Designing a nanobody against a cupin

The surface this nanobody covers belongs to a cupin from unclassified Betaproteobacteria. It spans several strands, the adjoining loops and a short helical turn, and it mixes charged side chains with nonpolar ones.

Target sequence: MPNHFSFDEPAPLPEIDFPRPDRLISGNPQRTTWNRYEREGVFAGEWACEVGAWRIEFGPHMHEYFQVISGRCRVTDDNGVTKEYGPGDSFVGGPGLAGTFEVIEPILKRYMIVDRPV

Starting nanobody: QVQLQESGGGLVQAGGSLRLSCTASGRTLRNYAIGWFRQAPGKDREFVAAIRWFSGSTDNAGSVKGRFTISRDNAKNTVYLQMNSLKPEDTAVYYCAAGRSYSSPFDGRNPYWGQGTQVTVSS

Computed backbone of the complex, before any changes:
Amino acid sequence: MPNHFSFDEPAPLPEIDFPRPDRLISGNPQRTTWNRYEREGVFAGEWACEVGAWRIEFGPHMHEYFQVISGRCRVTDDNGVTKEYGPGDSFVGGPGLAGTFEVIEPILKRYMIVDRPV
Amino acid sequence: QVQLQESGGGLVQAGGSLRLSCTASGRTLRNYAIGWFRQAPGKDREFVAAIRWFSGSTDNAGSVKGRFTISRDNAKNTVYLQMNSLKPEDTAVYYCAAGRSYSSPFDGRNPYWGQGTQVTVSS
Repeated sequence: MPNHFSFDEPAPLPEIDFPRPDRLISGNPQRTTWNRYEREGVFAGEWACEVGAWRIEFGPHMHEYFQVISGRCRVTDDNGVTKEYGPGDSFVGGPGLAGTFEVIEPILKRYMIVDRPV
Repeated sequence: QVQLQESGGGLVQAGGSLRLSCTASGRTLRNYAIGWFRQAPGKDREFVAAIRWFSGSTDNAGSVKGRFTISRDNAKNTVYLQMNSLKPEDTAVYYCAAGRSYSSPFDGRNPYWGQGTQVTVSS
């Protein structure tokens, strides 16, 4: 894997999945992932999702940054704090985040996820 | 390519304990989650527990929280499922699985599967 690259390079083959049934709240949204970087607990790529909602729970070492390219999502934590993200908006979530991820409009986002003990 | 080999299944009385092992071979598991699914007769395969290899973080299904503990031994490339306070409804074929992981173990990923090991809990 090269030490740097552009997301303008040809995308990898997509991986298609759906929320785990025990976490699903609404819809049955297809999720599409183009994971462009994967090293030592660090992941980066692009992700698309249909309208729907499911429960999320970040582990004790997990961090995610994403920027919305198109569409709209809403994150509500278990304390009731709700924030929406549309095109150009950025999100940071850290360890222990628990709540709901809702796709309001079909979304495309660019992400970096770090899941490392230190 | 990941190959998985389960062991430790068997017959146990209700209230008893059993430890399942899953040894992975082939390649380094740094970006994988390894864990367990189970399938009882006439039911769908369901998630039981998983551990992210690199971070050590875990996830357990609600039905087994407090009774089952997942752990790993990096030196042996082995994941353990310690099953305590076993109930007849825990009777199933238990499958080891390995899949890529970032947000939640096996949340929508297609895992590599082991062959399965039978666990039978008698009354």

Residues are numbered sequentially along each chain, with no antibody numbering scheme. Every structure and binding effect here, however plausible, is computed rather than measured. Each design changes the reference, meaning the best nanobody so far, and is compared with it.

1. Q: Is S55N, in CDR2, better than the starting reference for binding, worse, or the same? A: Worse, by prediction. Asparagine swaps a small hydroxyl for a larger amide, but neither nanobody settles into a reliable pose, so no contact explains the result.

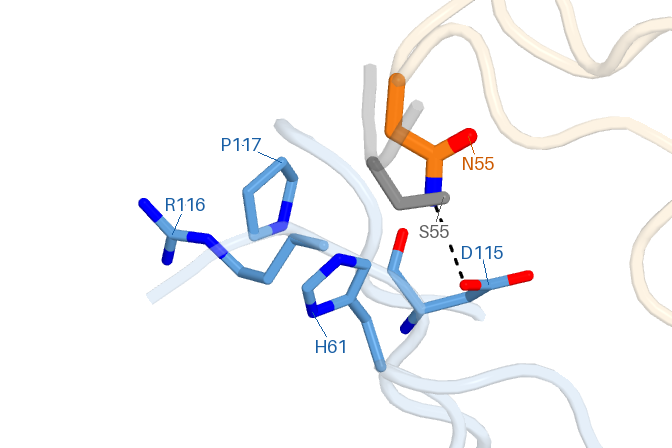
S55N near target H61, D115, R116 and P117, with the old side chain gray, the new one orange and the target's residues blue. The close-ups each come from a single predicted structure, whose polar contacts are dashed; the description keeps to bonds found in a majority of the models.

2. Q: Does S55R make the association less stable? A: Yes, the modelled association is less stable. Arginine brings length and positive charge to the same position, and the nanobody's placement stays uncertain.

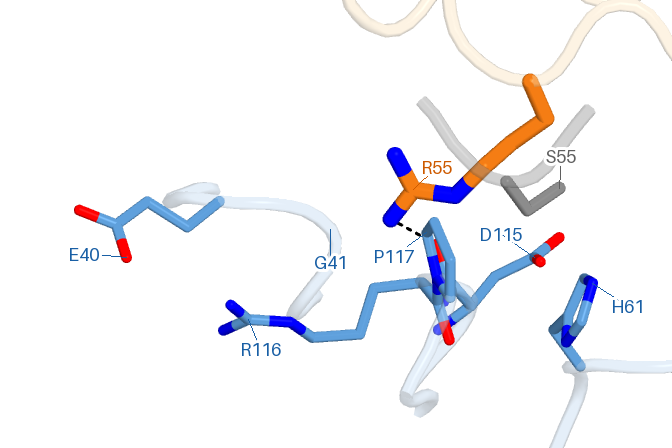
S55R with target E40, H61, D115 and R116.

3. Q: Which tag fits D59Q, in CDR2: better, worse or tie? A: The predicted tag is worse. Glutamine removes a negative charge, but without a dependable pose the loss cannot be traced to a partner.

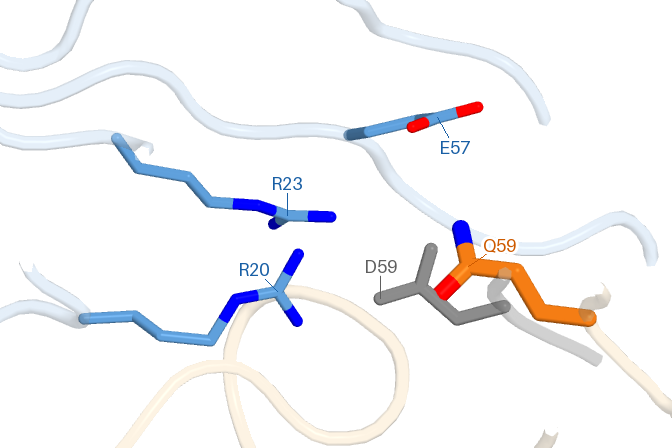
D59Q with target R20, R23 and E57.

4. Q: Would I regret ordering F54I in CDR2 with S101N and R109D in CDR3? A: Probably, as computed binding gets worse. An aromatic ring goes, a polar side chain grows and a charge reverses. The pose remains unresolved, and no single change can be blamed.

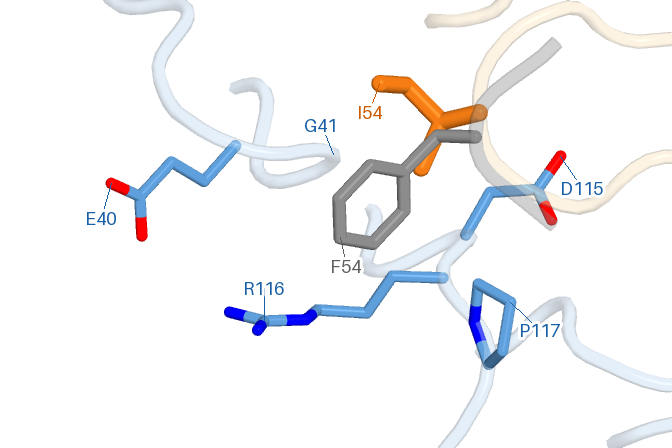
F54I with target E40, G41, R116 and P117.

5. Q: Which binds more strongly, R52F in CDR2 or the reference? A: The reference is predicted to. A flexible positive side chain becomes a nonpolar ring, again with no trustworthy contacts to compare.

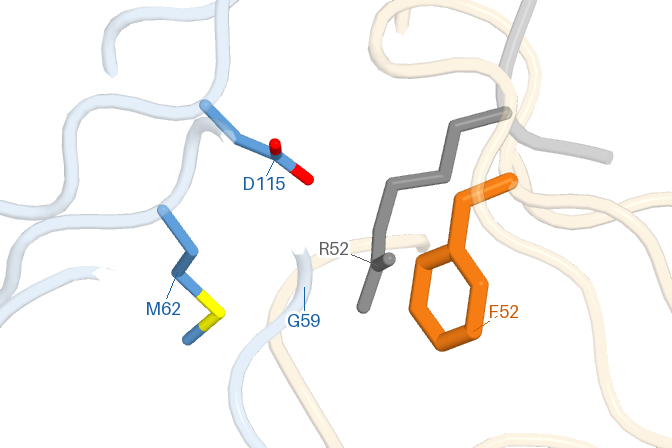
R52F with target G59, M62 and D115.

6. Q: Does P105S, in CDR3, make this a better binder? A: Yes, in the prediction, and it becomes the reference. A credible pose appears, with S105 hydrogen bonding to target R31 and the backbone of target F18. Serine offers a hydroxyl and backbone freedom that proline lacks, which may let the loop settle.

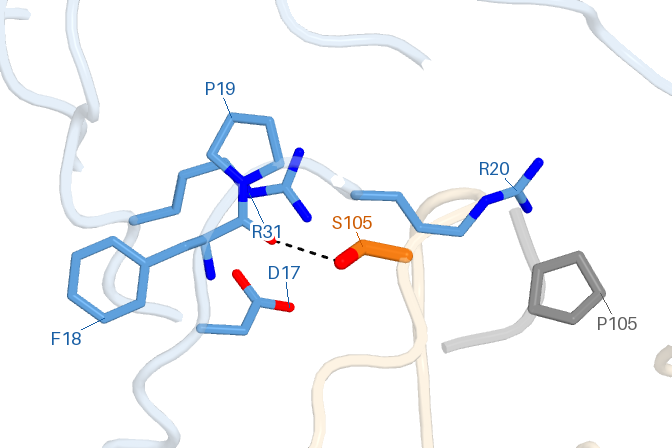
P105S with target D17, F18 and R31, the old binder laid onto the new pose.

7. Q: How does S103L, in CDR3, compare: better, worse or the same? A: It is predicted to be far better, and is kept. Serine only grazes target D17 and R31, whereas leucine rests against target E15 and T33, probably covering their carbon portions. Binder Y102 gains packing on target E15 and E38, and binder S105 trades its bond to target F18 for one to target D17.

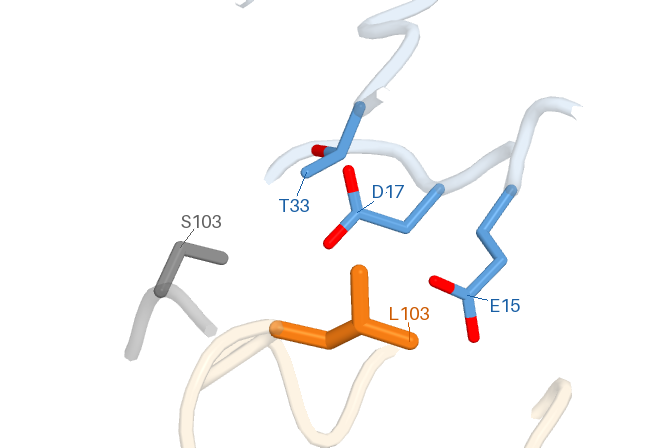
S103L with target E15, D17 and T33, the old binder laid onto the new pose.

8. Q: Do I34L in CDR1 and S104F and D107N in CDR3 together destabilize the association? A: Yes, computed stability falls. Position 34 stays off the target, and F104 merely brushes target R20. D107's hydrogen bond to the backbone of target F18 gives way to glancing contacts, a possible cause of the decline.

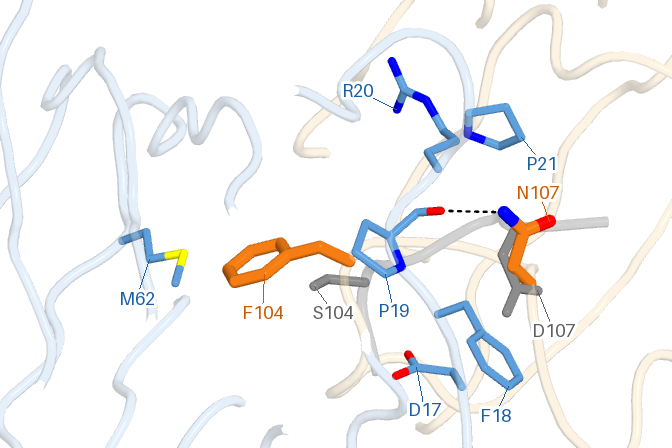
D107N and S104F with target F18, P19, R20 and M62.

9. Q: What tag goes on S104F, D107N and P111L, all in CDR3? A: Better, as modelled, and all three carry forward. Where serine had no lasting contact, F104 lies against target F43, M62 and I113, a nonpolar patch suited to its ring. N107, whose amide can donate hydrogen bonds, binds the backbone of target F18 and P19 and leans on target R20. Binder R109 gains a backbone bond with target I16, while binder N31 loses its bond to target E38. L111 stays off the target. This design differs from the previous one only at positions 34 and 111, so those may govern the loop's placement indirectly.

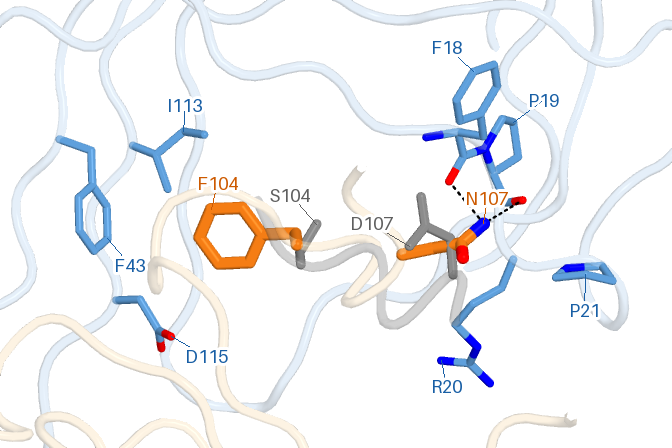
D107N and S104F with target F18, P19, F43 and I113.

10. Q: Is G99Q, in CDR3, an order I would regret? A: No, predicted binding improves, making this the reference. Glycine has no steady contact and glutamine only skims target D17, too little to explain the gain. Replacing a flexible glycine may steady the loop.

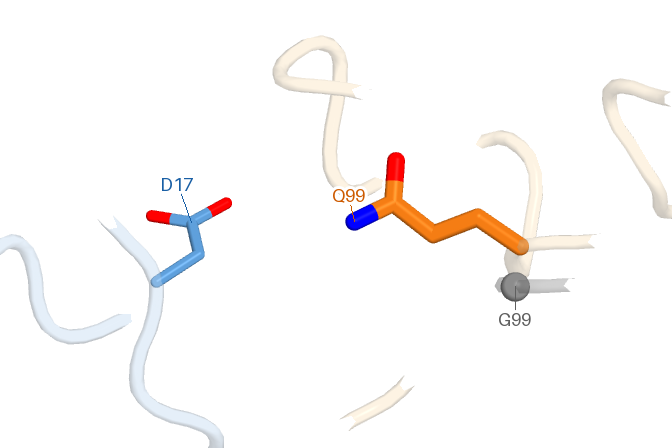
G99Q with target D17.

11. Q: Ranking Y102R, in CDR3, against the reference, which is stronger? A: The reference, by computation. Tyrosine hydrogen bonds to target E15 and lies across target E15, T33, N35, E38 and F43. Arginine gives up both glutamates despite its positive charge, reaching target Y111 and I113 instead. Despite some gains elsewhere, binder F104 slips off target M62 and I113, and binder R30 loses its salt bridge to target E40.

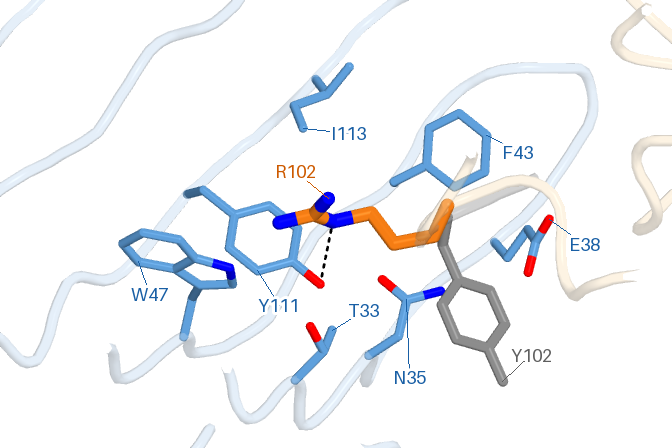
Y102R with target T33, N35, F43, Y111 and I113.

12. Q: Does Y102W make a better binder? A: No, a far worse one is predicted. Tryptophan keeps target N35, E38 and F43 but loses E15 and T33. Binder S101, L103 and F104 also lose packing. The site seems to favor tyrosine's shape and hydroxyl over greater aromatic bulk.

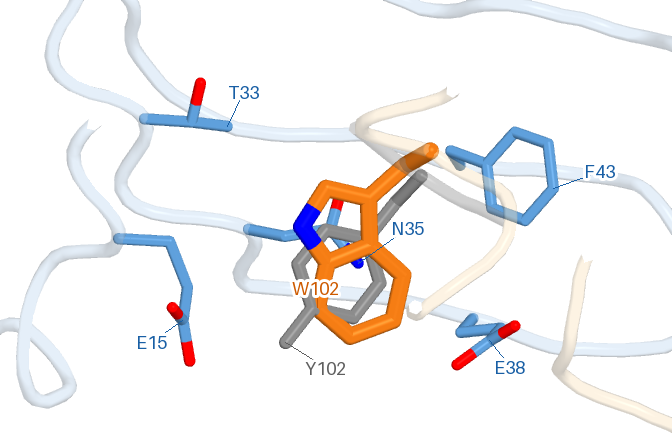
Y102W with target E15, T33, N35, E38 and F43.

13. Q: Is the combination of R30K in CDR1, F54N and Q99R better, worse or the same? A: Far worse, the prediction says. Lysine keeps the charge but loses R30's salt bridge to target E40. F54 covers target E40, G41, R116 and P117, whereas the smaller asparagine just grazes G41. R99 has no steady contact. Any of these could contribute.

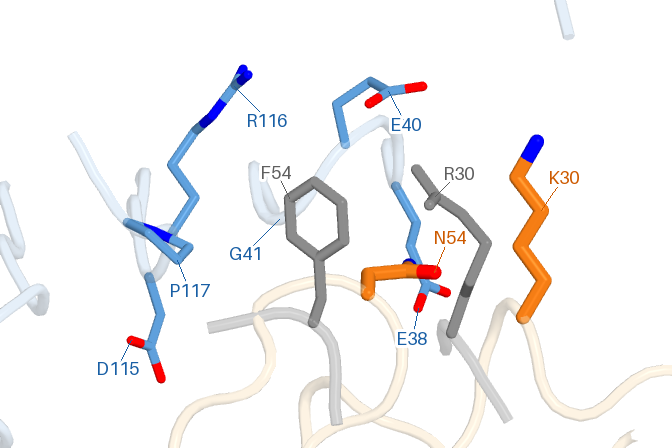
F54N and R30K with target E40, G41, R116 and P117.

14. Q: Does R52K weaken the association? A: No, modelled stability is about the same, and the reference stays. Lysine preserves the salt bridge to target D115, suggesting that either positive side chain serves. Binder S101 and F104 lose some packing, while binder N31 and N107 gain contacts.

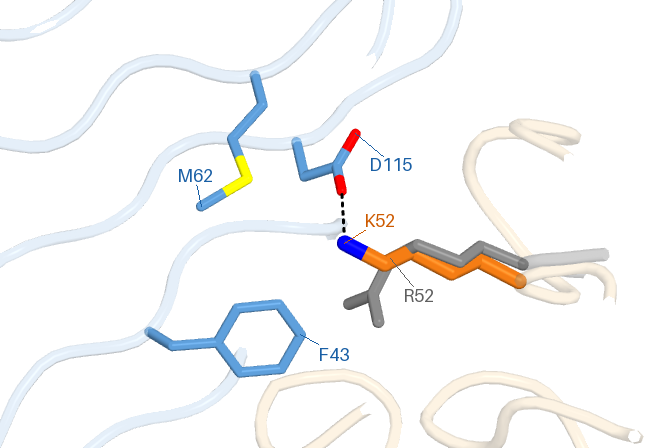
R52K with target F43, M62 and D115.

15. Q: Better, worse or tie for S57V, in CDR2? A: Worse, as computed. Serine lightly touches target P60, H61 and D115. Valine packs against P60, and binder D59 is no longer close to the like-charged target E57, but binder S55 loses its packing on target R116. The branched side chain may nudge the loop aside.

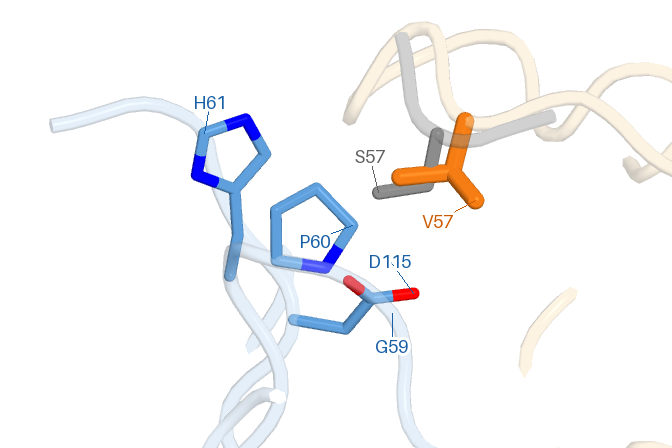
S57V with target G59, P60, H61 and D115.

16. Q: Would I regret Y102F, N107E and G108E, all in CDR3? A: Probably, since predicted binding is far worse. Without the hydroxyl, F102 loses the hydrogen bond to target E15, and its packing on target E38 goes too. E107 rests on target F18 but loses asparagine's bonds to the target backbone. E108 makes no lasting contact. Added negative charge near target D17 may also hurt, but the effects cannot be separated.

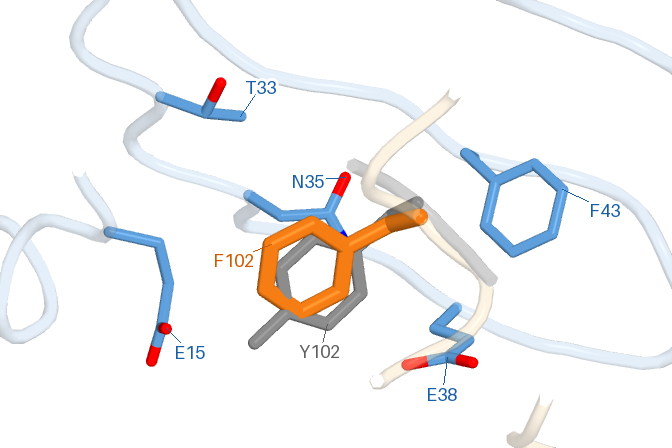
Y102F with target E15, T33, N35, E38 and F43.

17. Q: Which holds the target more strongly, F104H or the reference? A: The reference is expected to. Histidine keeps target M62 but loses F43 and I113. Its smaller, more polar ring probably suits this nonpolar patch less well.

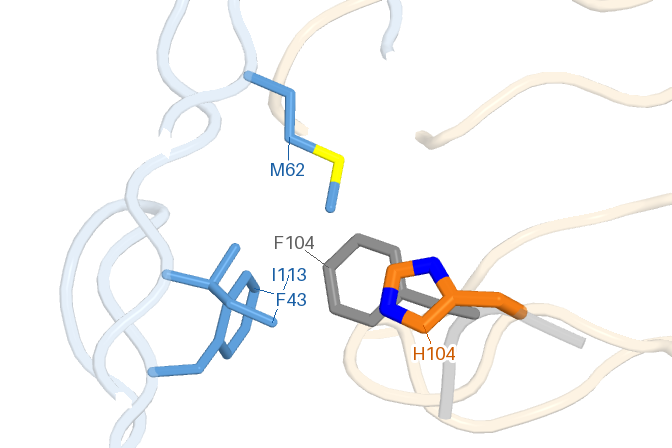
F104H with target F43, M62 and I113.

18. Q: Do S55H, S105Y and N110D, spanning CDR2 and CDR3, make a better binder? A: No, the prediction is far worse, and no reliable pose survives. In the reference, S55 hydrogen bonds to target D115, S105 to target D17, and N110 to the backbone of target I16. Rings may crowd the serine sites, and aspartate's side chain cannot donate a hydrogen bond, but no change is isolated.

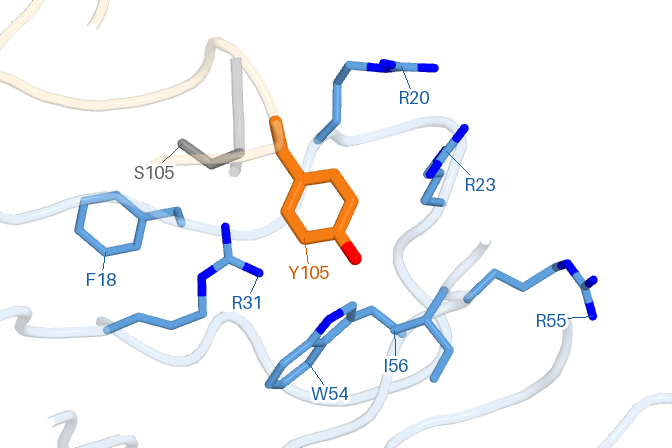
S105Y with target F18, R20, R23, R31 and W54.

The best design overall is the tenth, carrying G99Q, S103L, S104F, P105S, D107N and P111L, all in CDR3. It has a confident modelled interface and is predicted to bind far better than the start.

Final nanobody: QVQLQESGGGLVQAGGSLRLSCTASGRTLRNYAIGWFRQAPGKDREFVAAIRWFSGSTDNAGSVKGRFTISRDNAKNTVYLQMNSLKPEDTAVYYCAAQRSYLFSFNGRNLYWGQGTQVTVSS

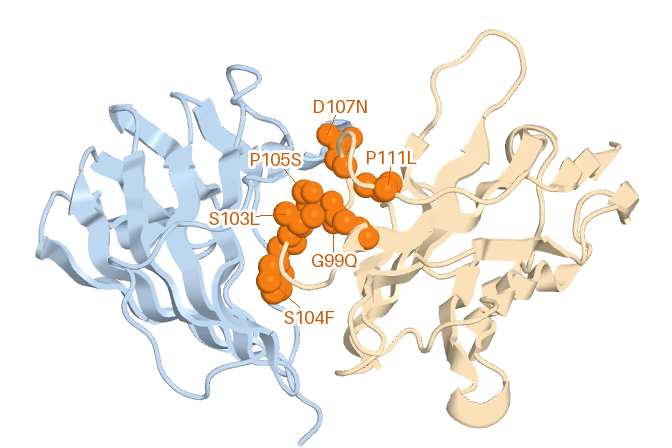
The whole final complex, with the target pale blue, the binder pale orange and side chains that differ from the start as orange spheres.

What does this target want from a binder? The predictions favor a CDR3 that lays tyrosine 102 across target E15, T33, N35, E38 and F43, leucine 103 on target E15 and T33, and phenylalanine 104 on target F43, M62 and I113. Beside these they favor neutral hydrogen bonders: serine 105 for target D17, and asparagines 107 and 110 for the target backbone at F18, P19 and I16. Glutamine 99 is preferred to glycine, perhaps indirectly.

Around that core, the modelled interface pairs binder R30 with target E40, binder R100 with target E38, arginine or lysine 52 with target D115, and binder D59 with target R20 and R23. Binder F54 covers the target loops around G41 and P117, and small serines fit at 55 and 57. The predictions disfavor proline at 105, arginine or tryptophan at 102, histidine at 104, larger side chains at 55 and 57, and removing the charge at 52 or 59. The individual results at 55, 59 and uncharged 52 come from designs without a reliable pose. Added acids in CDR3 also fare poorly, though they appear only alongside other changes.